Interviewer: A binder at this site on an RNase H family protein from Clostridium scindens faces greasy side chains interspersed with charges, across helices and strands. How does a nanobody satisfy both?

The target is: MYEIHIFTSVDSANTRKSKKTYQYRLTWKKEVREGTGEIEGTLHEATLQALVEAMRRINQSCKIHIHSGDRYVLNMIDSQLDRWAGNGFRTAKGEPVQSKGLWEELWRLAKGQLIITEKGE

The starting nanobody is: EVQLVESGGGLVQAGESLRLSCAASGSDFRKLQFGWYRQPPGKQREGVAAITASGITAYAESVKGRFAISKANAKNTVYLQMNSLRPEDTAVYYCKVRDEYGAYWGQGTQVTVSS

Designer: Initially, its CDR2 loop rests on the target's L114, while its CDR3 residues K96 and R98 form salt bridges with the target's D82. All structures and binding outcomes here are computed predictions, not measurements. Numbering is sequential along each chain, without an antibody scheme.

Interviewer: What's the verdict on T52M with R98Y: tighter, looser or the same?

Designer: Much looser, by prediction. In the parent sequence, T52 contacts the target's L114, and R98 lies against its D82 and W107. Methionine adds length and tyrosine removes a charge. The mutant has no reliable pose, and neither mutation can be blamed alone.

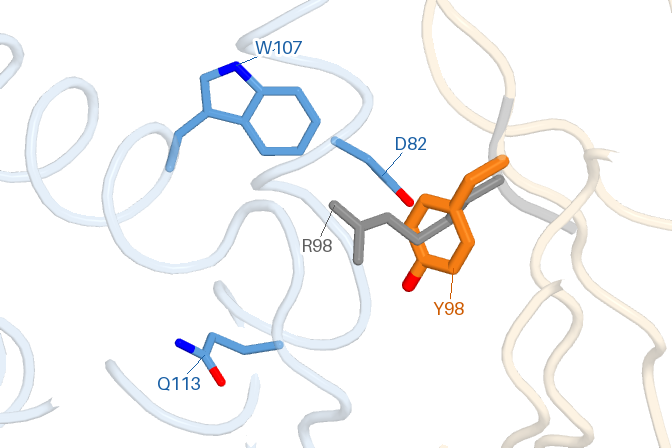
R98Y near the target's D82, W107 and Q113, with the old side chain gray, the new one orange and target residues blue. Only one of the repeated predictions is pictured each time, with dashes for its possible hydrogen bonds; the text follows the consensus of the predictions, so the two can differ.

Interviewer: Tell me what A58L does to affinity.

Designer: It sharply lowers predicted affinity. This CDR2 alanine sits against the target's K63 and L114, and with leucine no convincing complex emerges. There is probably too little room.

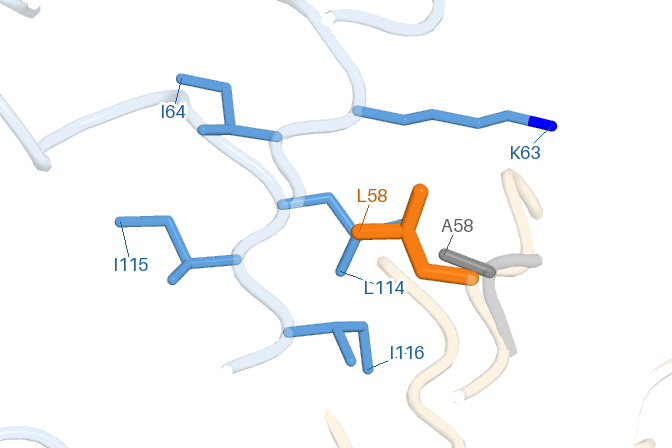
A58L laid onto the earlier pose, near the target's K63, L114 and I116.

Interviewer: Would Y101P bind less well than the parent sequence?

Designer: No, it is predicted to bind better, and becomes the parent sequence. In CDR3, tyrosine only grazes the target's G86. Proline nestles against A85 and G86, with a backbone hydrogen bond to G86, perhaps because its ring steadies the loop. The binder's Q33 also reaches the target's L114, though R98 leaves W107.

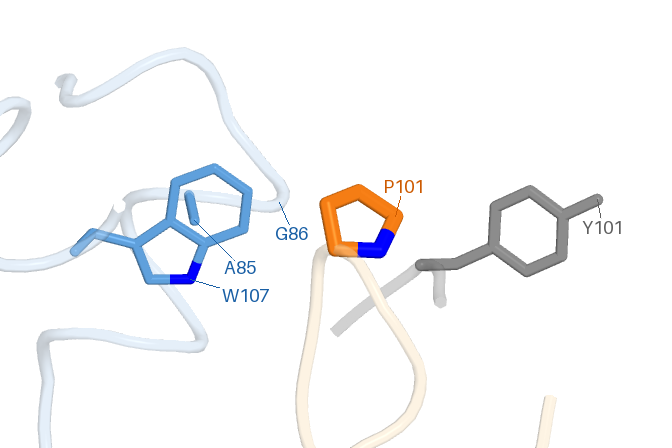
Y101P beside the target's A85, G86 and W107.

Interviewer: Does T52S damage the interface?

Designer: No, predicted binding benefits, so it carries forward. Dropping threonine's methyl group weakens contact with the target's L114, but the binder's Q33 gains a hydrogen bond to the backbone of the target's Q113. The smaller residue may let CDR1 settle closer.

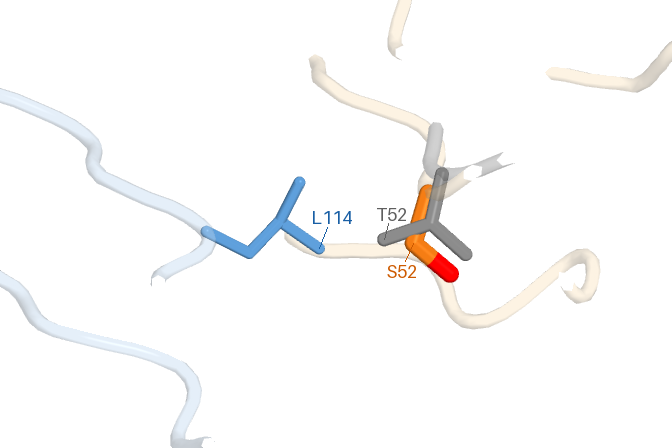
T52S beside the target's L114.

Interviewer: What's T57D likely to do?

Designer: Likely nothing to predicted binding, so the parent sequence stays. Both residues hydrogen-bond to the target's K63 through their backbone, which may explain why the side chain matters little.

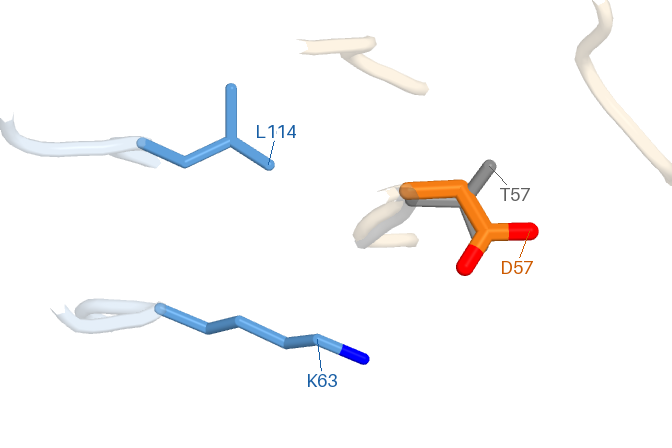
T57D near the target's K63 and L114.

Interviewer: Does S52T with G102Y reduce binding?

Designer: Yes, greatly, in the prediction. Threonine regains contact with the target's L114, while Q33 loses its hydrogen bond. In CDR3, glycine's backbone bond to the target's D82 gives way to tyrosine resting on G86. Either mutation could contribute.

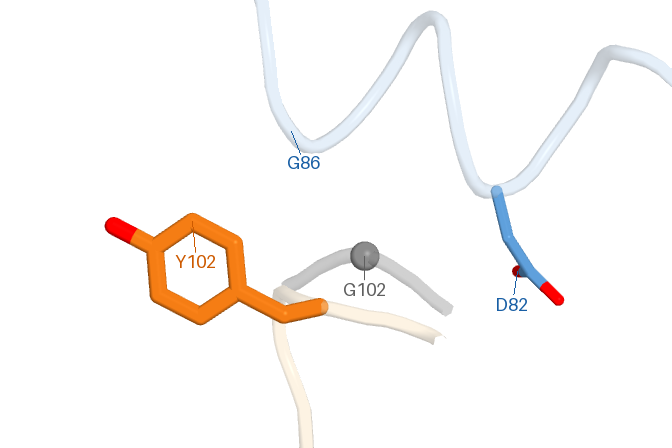
G102Y near the target's D82 and G86.

Interviewer: And S54D with P101Y: tighter, looser or the same?

Designer: Looser, as modelled. Position 54 makes no lasting contact either way. Tyrosine has a backbone bond to the target's G86 but lacks proline's packing against A85, G86 and W107. That fits the earlier gain from proline, although S54D may play a part.

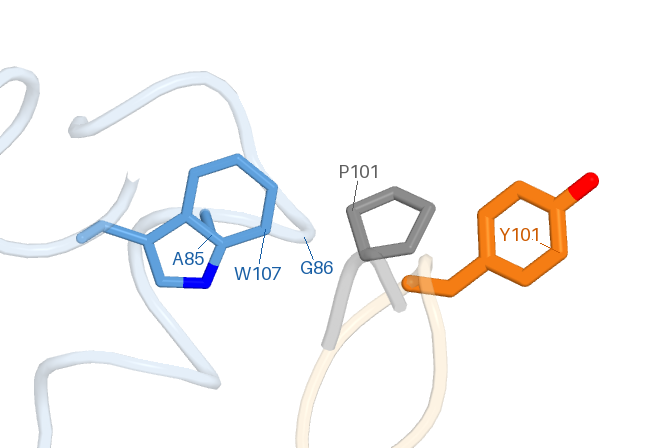
P101Y beside the target's A85, G86 and W107.

Interviewer: What does G102Y with A103N do to affinity?

Designer: Predicted affinity falls steeply. Asparagine touches the target's D82 as alanine does, but tyrosine loses glycine's backbone bond there and only brushes G86. The binder's R98 also loses its salt bridge to D82. The two mutations' effects can't be separated.

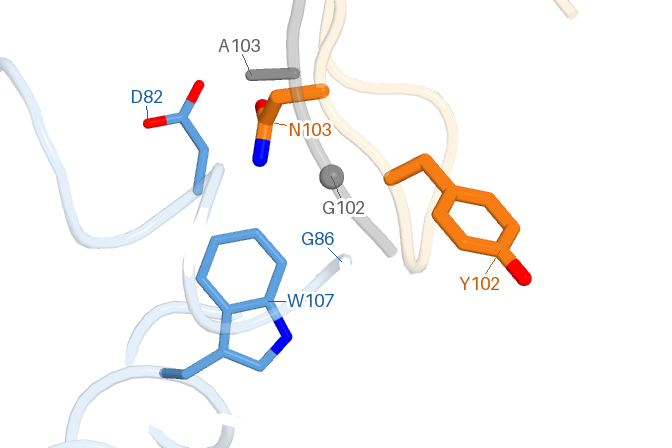
A103N and G102Y near the target's D82, G86 and W107.

Interviewer: Would G102D bind less well?

Designer: Yes, far less well, by prediction. The backbone bond to the target's D82 goes, as does Q33's hydrogen bond. Aspartate may be repelled by D82, but neutral tyrosine loses the same backbone bond, so I infer that the loop needs glycine's small size or flexibility.

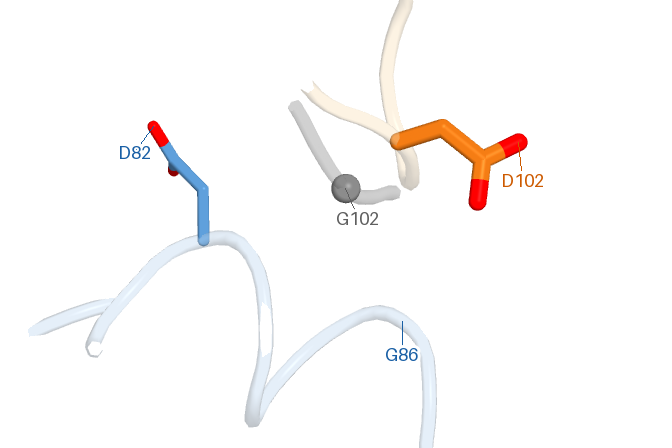
G102D near the target's D82 and G86.

Interviewer: Does Y59F with E100W harm the interface?

Designer: No, it is expected to help, and this mutant becomes the parent sequence. Position 59 skims the target's H65, I116 and E118 either way. Position 100 trades a faint contact with K111 for faint ones with D82 and W107. The bigger changes are next door. The binder's R98 leaves D82 to hydrogen-bond with the target's I115 backbone, and its D99 packs against K111 and bonds to the G112 backbone. This mutant alone can't apportion the credit.

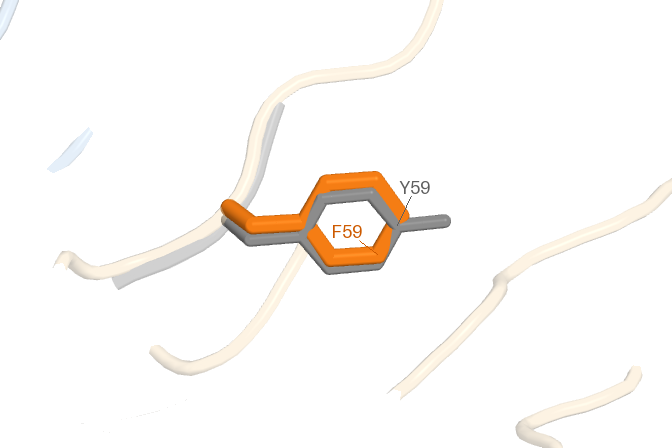
Y59F, with no target residue close enough to be drawn.

Interviewer: What is R98W likely to do to binding?

Designer: Likely diminish it greatly, says the prediction. Arginine's hydrogen bond to the target's I115 backbone is replaced by a glancing contact with W107, and the binder's D99 loses its K111 packing and G112 bond. A rigid ring probably can't match arginine's reach.

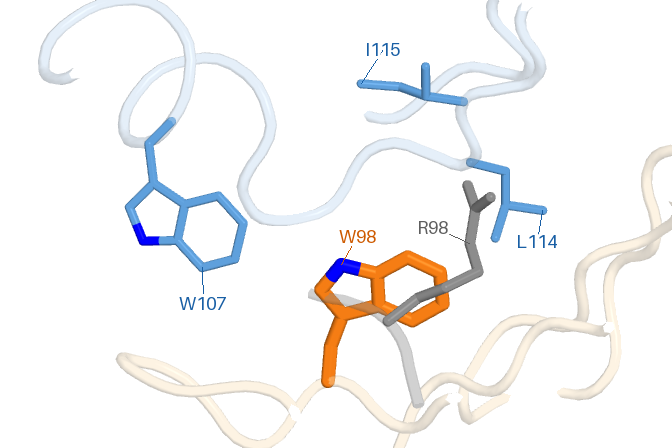
R98W near the target's W107, L114 and I115.

Interviewer: Does W100E reduce binding?

Designer: Yes, predicted binding drops, even with F59 retained, so tryptophan does contribute. Glutamate grazes the target's K111 instead of D82 and W107. R98 returns to D82, giving up its I115 bond, and D99 stops packing on K111. Tryptophan seems to work by arranging its neighbours.

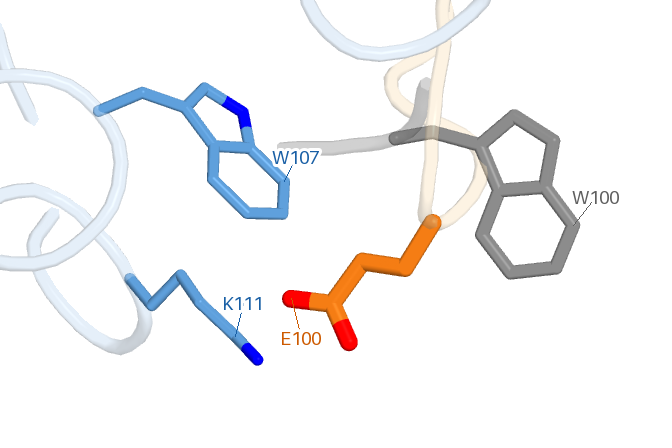
W100E near the target's W107 and K111.

Interviewer: Your verdict on I51V with D99P?

Designer: Much looser, as computed. Either residue at 51 makes only slight contact with the target's L114. Proline lies against W107, losing aspartate's hydrogen bonds to K111 and G112. It has neither a backbone NH nor a polar side chain, making it the likelier cause, though it isn't isolated.

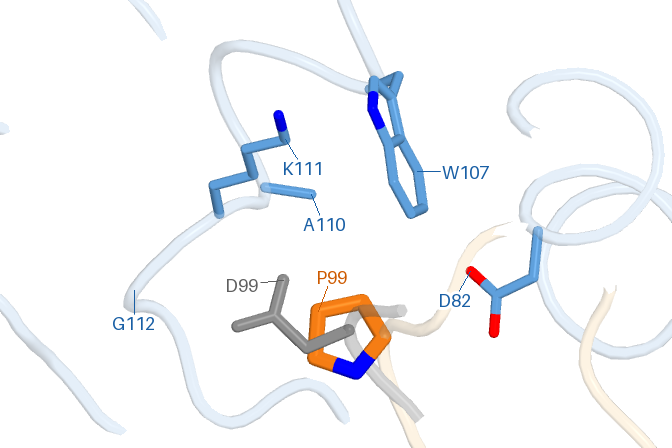
D99P near the target's W107, K111 and G112.

Interviewer: Tell me what T57E with A58R does to affinity.

Designer: It lowers predicted affinity severely, leaving no dependable pose. In the parent sequence, T57 bonds to the target's K63, and A58 fits against K63 and L114. Since 57 tolerates aspartate and 58 rejects leucine, I suspect arginine's bulk.

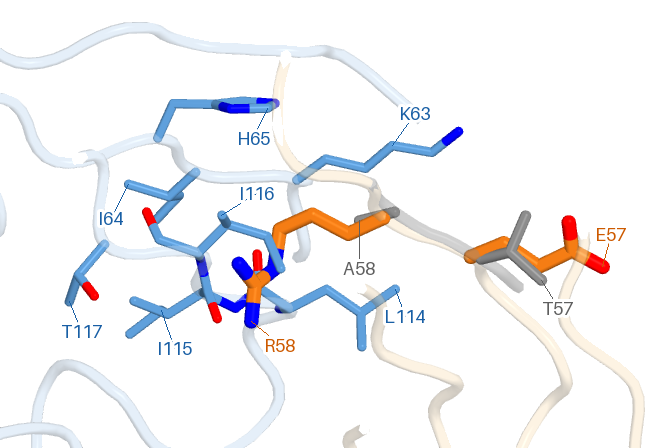
A58R and T57E laid onto the earlier pose, near the target's K63, H65 and L114.

Interviewer: Would F59Q with P101I bind less well?

Designer: Yes, the prediction is much weaker. Glutamine still skims the target's H65 and E118, but no longer I116. Isoleucine loses proline's contact with A85 and finds no steady replacement, and D99 loses its K111 packing and G112 bond. Losing proline may unsettle CDR3, but F59Q could matter too.

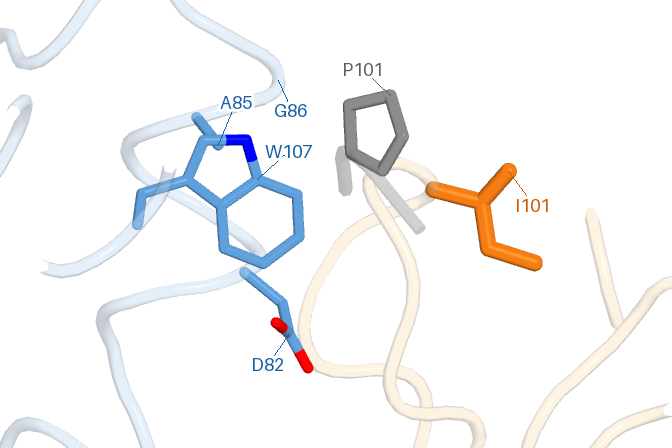
P101I near the target's D82, A85, G86 and W107.

Interviewer: Does R98I damage the interface?

Designer: Yes, predicted binding suffers badly, and no credible pose remains. Isoleucine's side chain can't donate arginine's hydrogen bond to the target's I115 backbone. As with tryptophan, a long, flexible donor seems to be what's missing.

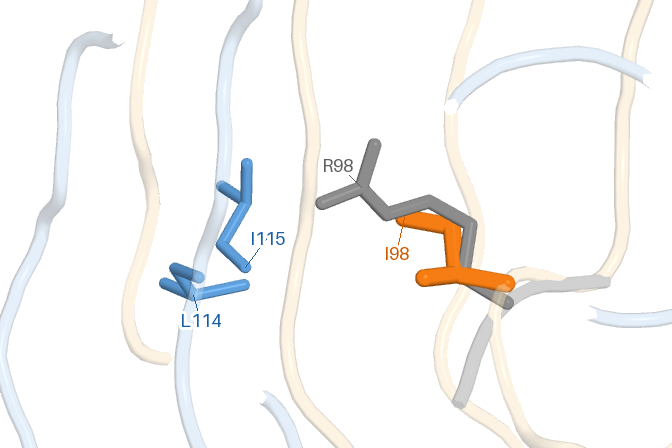
R98I laid onto the earlier pose, near the target's L114 and I115.

Interviewer: Which design comes out best overall?

Designer: The one carrying T52S, Y59F, E100W and Y101P. It is predicted to bind far better than the start, with a confidently modelled interface.

Its sequence is: EVQLVESGGGLVQAGESLRLSCAASGSDFRKLQFGWYRQPPGKQREGVAAISASGITAFAESVKGRFAISKANAKNTVYLQMNSLRPEDTAVYYCKVRDWPGAYWGQGTQVTVSS

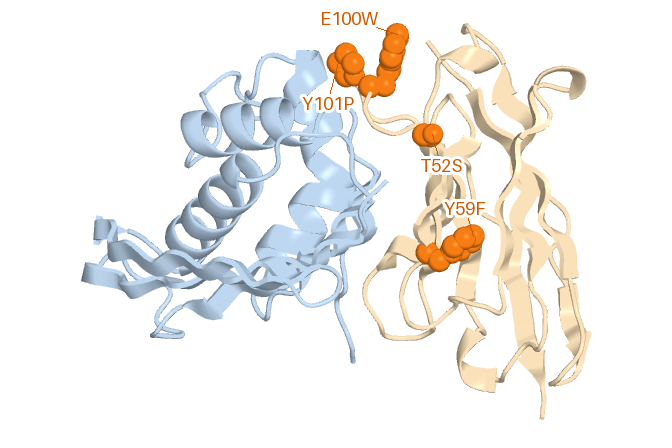
The final complex, with the target pale blue, the binder pale orange and side chains that differ from the start as orange spheres.

Interviewer: So what does this target want from a binder?

Designer: The predictions favor close packing around the target's L114 by the binder's Q33, A50 and A58, with alanine at 58 and serine nearby at 52. In CDR3, they favor hydrogen bonds to the target's backbone: arginine at 98 reaching I115, aspartate at 99 reaching G112, and glycine at 102 meeting D82. Tryptophan at 100 appears to support that arrangement, while proline at 101 rests on A85. The binder's K96 and K64 keep salt bridges to the target's D82 and E3, though no mutant probes them.

Avoid bulk at 58, hydrophobic replacements for R98 and larger residues at 102, and be wary of replacing D99 or P101. Here the predictions reward a CDR3 shaped to meet the target's backbone, even at the cost of a salt bridge.